# Tuning a nanobody against a Methanobrevibacter ParA family protein

The target, a ParA family protein from Methanobrevibacter sp. (possibly one domain of it): MRKKCVIFAQKIRTGEDTMKTVLIANQKGGVGKTLIADELCFSLERDKIPFNFYDLDNQGSAIHETTEDPDAVIQVVDTAGELTVRLTGWIEEADFIIVPTMMSNRDLAPLERMIGILQPWIDKGKPVLFVFNRWDRFNVTKEFISYFNKCYPDLKTAILSNTTAFNQAGAAGISIHEFQPSNIGCKQIEHIYSTVKYELNLKDWRLS

The starting binder, a 112-residue nanobody: EVQLVESGGGLVQAGGSLRLSCVASGIDIGYINMAWYRQPPGNERDWVATIYPRGTIYADSVKGRFTVSRDNAKNTLYLQMNSLEPEDTATYYCWDLLDDIWGQGTLVTVSS

Computed backbone of the complex, before any changes:
Amino acid sequence: MRKKCVIFAQKIRTGEDTMKTVLIANQKGGVGKTLIADELCFSLERDKIPFNFYDLDNQGSAIHETTEDPDAVIQVVDTAGELTVRLTGWIEEADFIIVPTMMSNRDLAPLERMIGILQPWIDKGKPVLFVFNRWDRFNVTKEFISYFNKCYPDLKTAILSNTTAFNQAGAAGISIHEFQPSNIGCKQIEHIYSTVKYELNLKDWRLS
Amino acid sequence: EVQLVESGGGLVQAGGSLRLSCVASGIDIGYINMAWYRQPPGNERDWVATIYPRGTIYADSVKGRFTVSRDNAKNTLYLQMNSLEPEDTATYYCWDLLDDIWGQGTLVTVSS
């Protein structure tokens, strides 16, 4: 019964100008796409913003299942992460793109290739947020982020700490905010979510 | 050691303006993300704005009234607050997201 969500999401988006699409994409696996997708969905739930979620990764690790709300004003799409013609189509149709990445020595070249793929859309003003998942080596990660910001000053960034609280919240099927409200990960998710809301001009039911 | 020091708070009447400063030491704010948060009396800290190396985003409640800027030569982040309302009464904090460092805050009180 589940048809390919790529085609379905594209049809929904092109039919109504009020629906916004957040795409979570990277060619490299294991970089935190599903974590970010779930925490964004929890953030939308806390704000009582109706949304659709599409889990195209097929790994079954997300807390949220593919779901649709007839009143949805935003959809969150967790991609398979492969560079394909379908990924290019998703990039073109997205209103906001989140690119999760790690900060090891082995992540820089894949990240720069992803920047190269995205550059034509970034040049046209498409919002893209690069989310750096942290390693335990703070000096290396600070140097990585500082280097990135110098080389790409027009690209927006965010960070997620390598805290066990994210994994523990995921195992419990709840948000990090519910699991450990004092954890820095909560503020980091709030920062990512605030960036999405700003760029999409999304209603904030908590603030109204 | 990274330190952030907020200043410029005070008592102001509704409709008035204030400019807050956040002086940083131990880090170059020109290449990192910084944020302003506020904590109304008896409440949790609320996000106000985030500034990137280029560009700034704002909470809906302050958009159009508040402006964030930075002076890289002075390593200082600013929050210009205009058209202040009693609901803006709070202790205002700057935040270095990378190091998870907060300043001690500066109190803004807006009287009706």

The site on the target includes the helical face from K142 to K150, a loop and strand from P153 to I159, and the helix running from I184 past Y198. The binder approaches with all three CDRs and some framework. Its residues are numbered sequentially, not by an antibody scheme.

All structures and outcomes here are computed predictions, not lab measurements. Each mutant is built on, and compared with, the best design so far, called the parent.

## Y52E+R54E

The sequence containing Y52E+R54E is predicted to bind more loosely. In the parent's CDR2, Y52 lies against target K156, and R54 forms a salt bridge with target D154. The mutant has no reliable pose, but losing the ring and placing an acid beside D154 are both plausible costs.

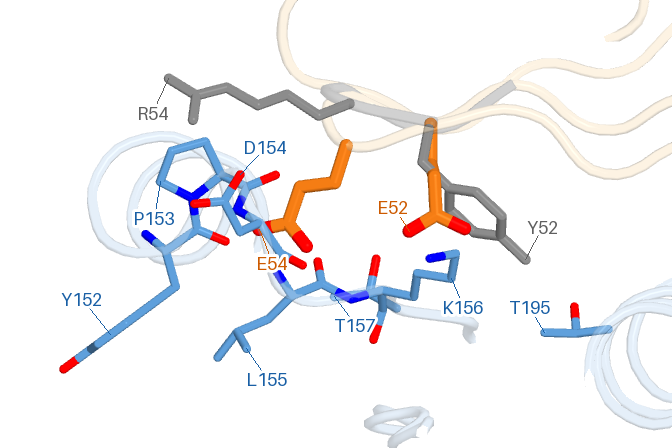
Y52E+R54E laid onto the parent's pose near target D154 and K156, with old side chains gray, new ones orange and target residues blue. Dashes in these pictures mark polar contacts in a single prediction; some don't hold up in repeat predictions, and the text doesn't count them.

## N33P+T56S

Were the binder to take on N33P+T56S, the expected result would be weaker binding. N33 in CDR1 hydrogen-bonds to target T157, including its backbone, while T56 in CDR2 makes no lasting contact. The mutant's placement is uncertain, but proline cannot donate hydrogen bonds, making it the likelier culprit.

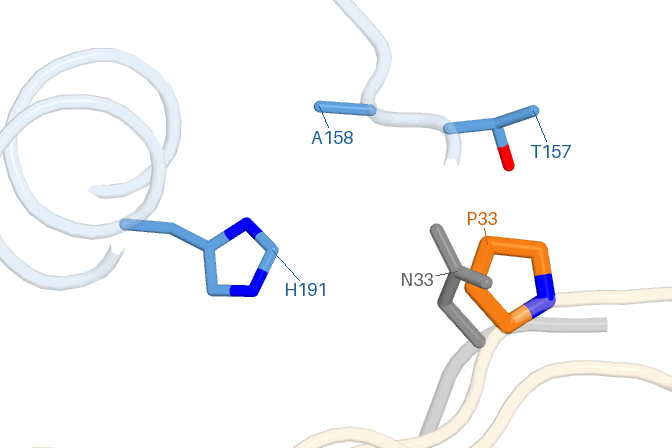
N33P near target T157, A158 and H191.

## I32E+Y52R+D99G

I32E+Y52R+D99G is computed to be unfavorable for binding, and the interface cannot be modelled reliably. The parent's I32 only grazes target N149. More likely costs are putting a positive charge beside target K156 and removing the salt bridge from D99 in CDR3 to target K142.

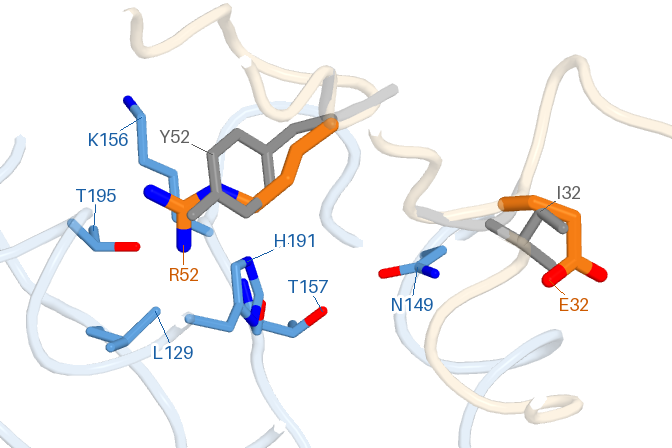
Y52R and I32E laid onto the parent's pose near target N149, K156 and T157.

## Y52L+Y58Q

The Y52L+Y58Q sequence binds more loosely in the prediction, with no dependable pose. Y58 in CDR2 hardly reaches target Y198, so suspicion falls on position 52. Leucine is hydrophobic but lacks the flat face that tyrosine offers to target K156.

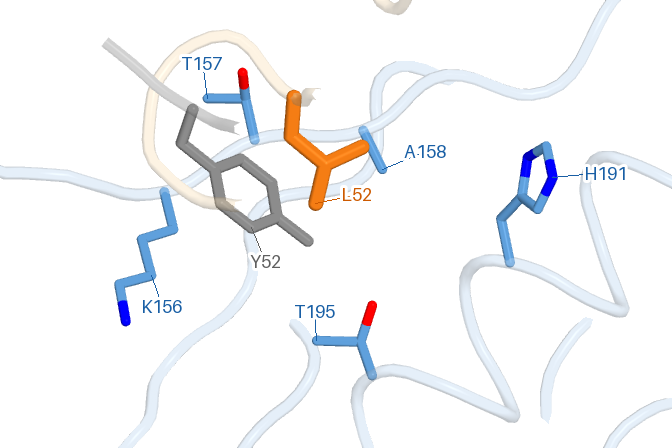
Y52L near target K156, T157 and H191.

## Y31G+Y52R+L98T

With Y31G+Y52R+L98T, the binder would be expected to lose affinity. Y31 hydrogen-bonds to target N149 through backbone, which glycine could preserve, though with a floppier CDR1. Threonine shrinks the hydrophobic surface that L98 presents to target I159, and position 52 again loses its ring. Without a trustworthy pose, these remain guesses.

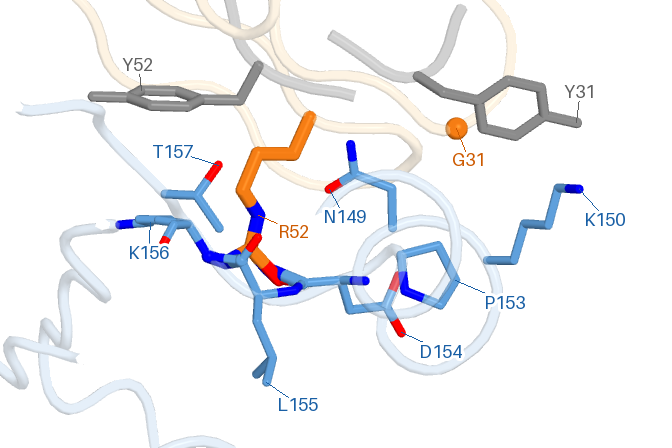
Y52R and Y31G near target N149, K150 and K156.

## N33P+T56S+D99N

N33P+T56S+D99N is predicted to hurt binding. Besides giving up the N33 side chain that bonds to target T157, it neutralizes the charge facing target K142, and no clear pose emerges. Since N33P+T56S already scores below the parent, this says little about D99N.

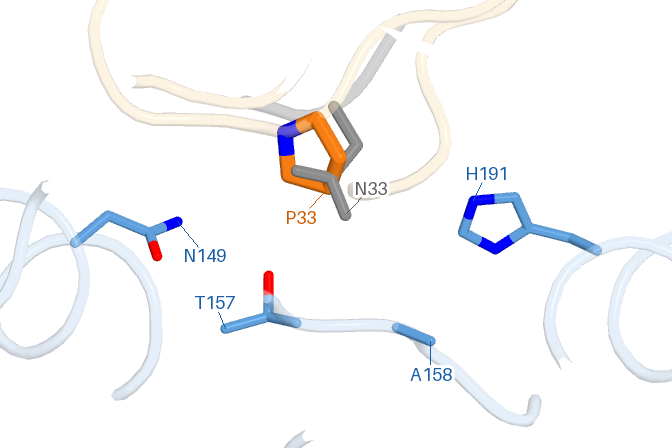
N33P near target N149, T157 and A158.

## D99F

The sequence carrying D99F is modelled as a looser binder. Phenylalanine can neither form a salt bridge with target K142 nor hydrogen-bond to it. The pose is uncertain, but this lone change suggests that the lysine prefers a small polar partner.

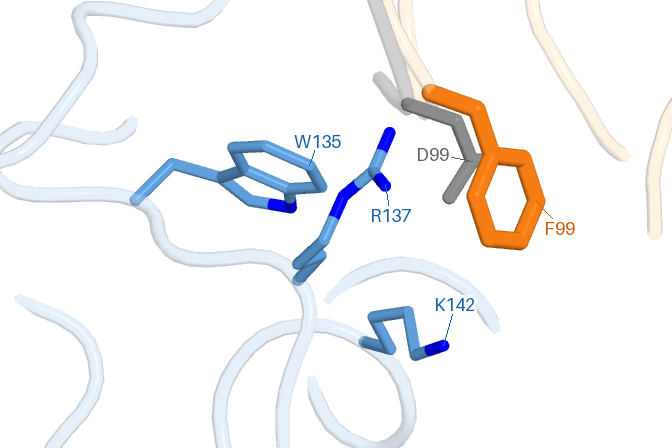
D99F near target W135, R137 and K142.

## T50N

Were the binder to adopt T50N, binding would be predicted to improve. This CDR2 position rests against target H191 before and after, so the contacts do not explain the gain. The amide may suit the nearby hydroxyls of target S194 and T195. T50N is carried into the new parent.

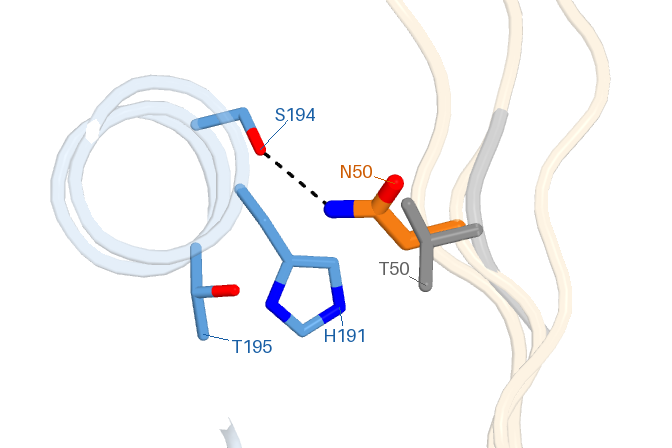
T50N near target H191, S194 and T195.

## P53L+D99S

P53L+D99S is unfavorable for predicted binding and yields no convincing pose. The parent's P53 sits against target N149 and probably stiffens CDR2, while serine cannot replace the salt bridge to target K142. Either change could be responsible.

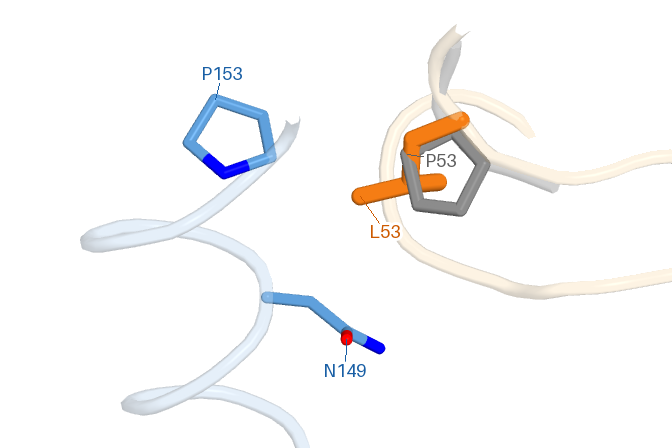
P53L near target N149 and P153.

## Y52W+D99N

The sequence containing Y52W+D99N is predicted to bind far more tightly. In the parent, Y52 touches target K156 and H191 and hydrogen-bonds to T195. W52 lies against all of these, adds contact with T157, and trades the T195 hydrogen bond for one to the T157 backbone. The larger ring seems to bridge strand and helix better.

N99 replaces the salt bridge to target K142 with a hydrogen bond, so a charge is not essential there. The credit cannot be divided, and both changes join the parent.

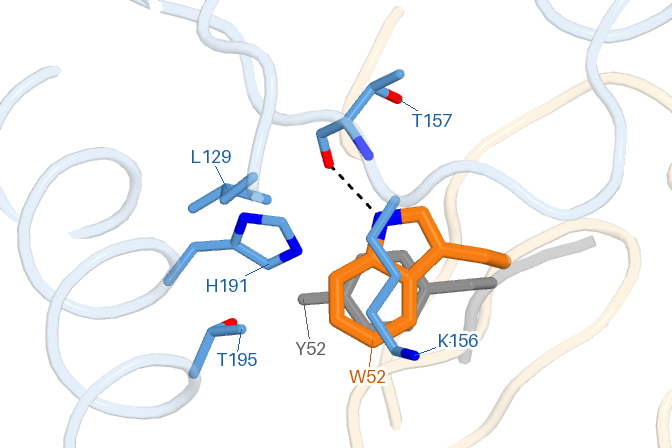
Y52W near target K156, T157, H191 and T195.

## I57M+Y58I

Taking on I57M+Y58I would bring a large predicted loss of binding. Locally little moves: M57 touches target T195 and Y198 as I57 does, and position 58 still just brushes Y198.

Elsewhere, binder D60 gains contact with target K203, but framework Y37 leaves target K187, and N50 loses the hydrogen bonds it makes to target S194 and T195 in the current parent. The changes may shift how the binder sits on this helix.

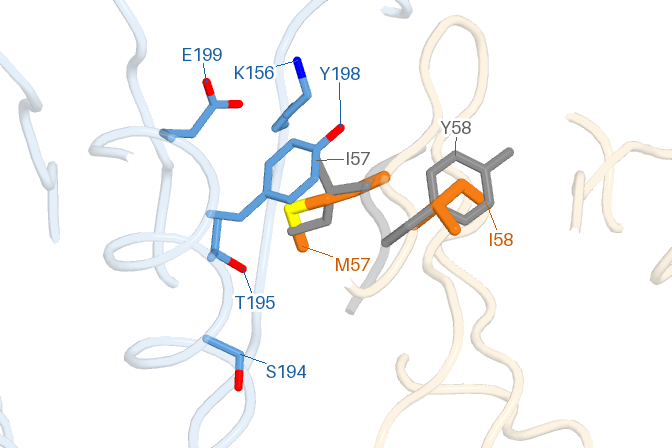
I57M+Y58I near target S194, T195 and Y198.

## Y31E+I32V+Y58I

Y31E+I32V+Y58I is computed to be strongly unfavorable for binding. E31 keeps the backbone hydrogen bond to target N149 but loses the tyrosine's contact with K150, despite its complementary charge. V32 no longer reaches N149, and I58 stays marginal.

Binder P53 also loses contact with target P153, R54 loses its backbone hydrogen bond there, and framework K63 leaves target Y198. Y58I is shared with the previous mutant, so it may matter despite its faint contact, but it is never tested alone.

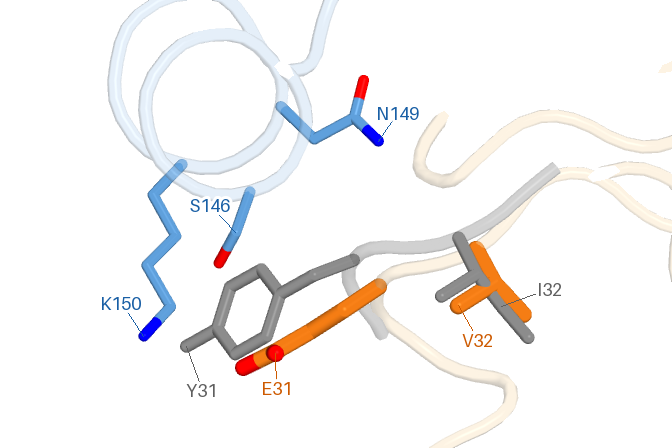
Y31E and I32V near target S146, N149 and K150.

## R54Y+N99D

The R54Y+N99D sequence is expected to bind more loosely. Y54 still touches target P153 but loses the backbone hydrogen bond to it and the salt bridge to D154, and binder P53 slips off P153 too. D99 restores the salt bridge with target K142, yet the pair is a net loss, perhaps because CDR2 holds the target loop less well.

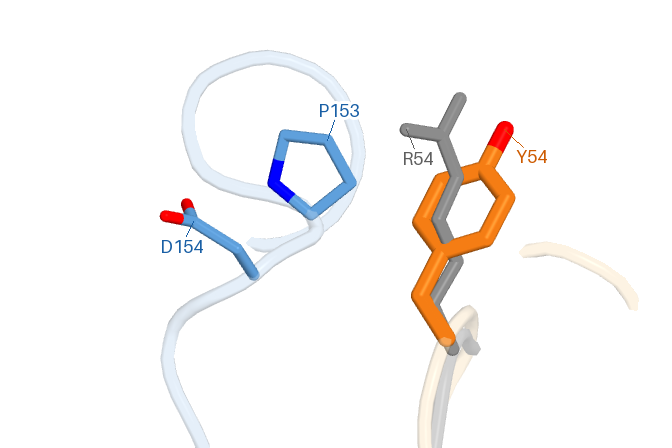
R54Y near target P153 and D154.

## R54T+G55S+L97I

Were the binder to take on R54T+G55S+L97I, the modelled result would be better binding. T54 also gives up the salt bridge to target D154, but unlike tyrosine it hydrogen-bonds to the P153 backbone. That bond may matter more than the charge pair.

S55 makes slight contact with target K156, where glycine has no steady contact. In CDR3, I97 keeps the contact with target H191 and adds the hydrophobic I159. Binder N33 gains a hydrogen bond to target N149, while W52 loses its packing against T157. No change is isolated, and all three enter the parent.

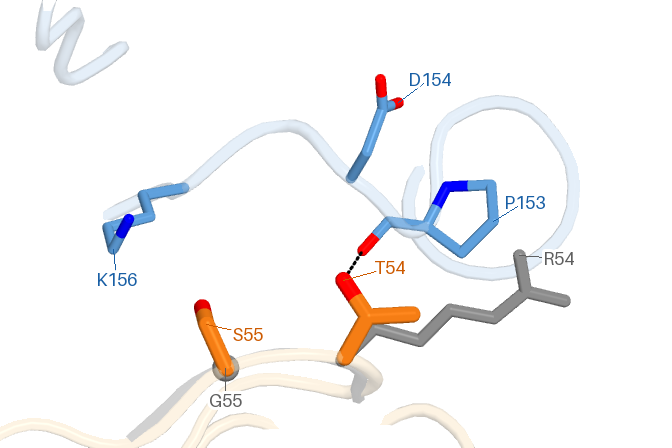
R54T and G55S near target P153, D154 and K156.

## N33H+I57V

N33H+I57V is predicted to be very unfavorable for binding. H33 still hydrogen-bonds to target N149 and T157 but loses the bond to the T157 backbone. The shorter V57 keeps target Y198 and loses T195. Binder Y37 and W52 also come away from target K187 and H191, respectively, suggesting that the misfit spreads across the interface.

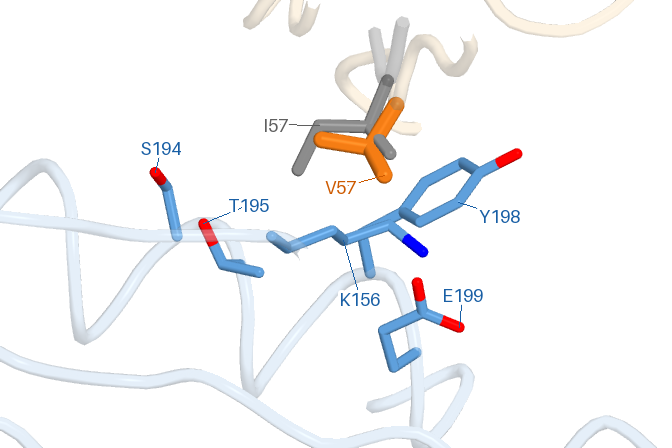
I57V near target K156, T195 and Y198.

## The final design and what the target wants

The best design carries T50N+Y52W+R54T+G55S+L97I+D99N. It has a confidently modelled interface and is predicted to bind far better than the start.

Its sequence: EVQLVESGGGLVQAGGSLRLSCVASGIDIGYINMAWYRQPPGNERDWVANIWPTSTIYADSVKGRFTVSRDNAKNTLYLQMNSLEPEDTATYYCWDILNDIWGQGTLVTVSS

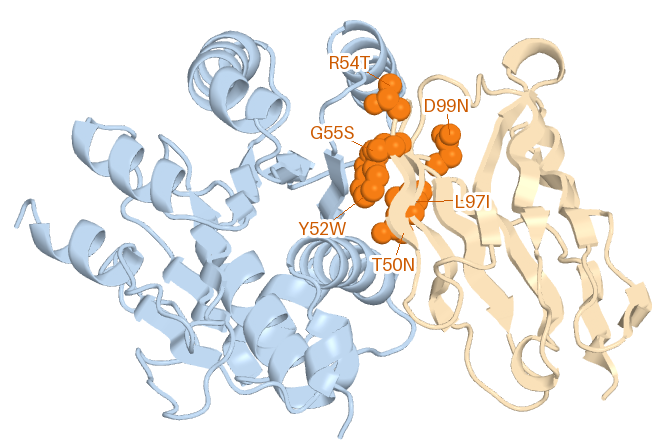
The whole final complex, with the target pale blue, the binder pale orange and side chains that differ from the start as orange spheres.

The predictions favor a binder that grips the target's loop and strand along with the neighboring helix. In CDR2, that means a large aromatic, W52, against target K156, H191 and T195, and an amide, N50, bonding to S194 and T195. Binder N33 and T54 supply compact polar side chains, with hydrogen bonds to the backbone of target T157 and P153.

They also favor hydrophobic I97 and L98 at target I159, I57 against T195 and Y198, and a small polar residue such as N99 facing K142. Binder Y31 and P53 cover the area around target N149, while Y37, W47 and W95 line the helix from I184 to S194.

Avoid phenylalanine at binder position 99. Be wary of non-aromatic residues at 52, proline or histidine at 33, tyrosine at 54, and replacements at 31, 53, 57 or 58, though those all lose in company with other changes. Overall, the predictions appear to favor close fit and hydrogen bonds over salt bridges, since the best design does without the starting ones.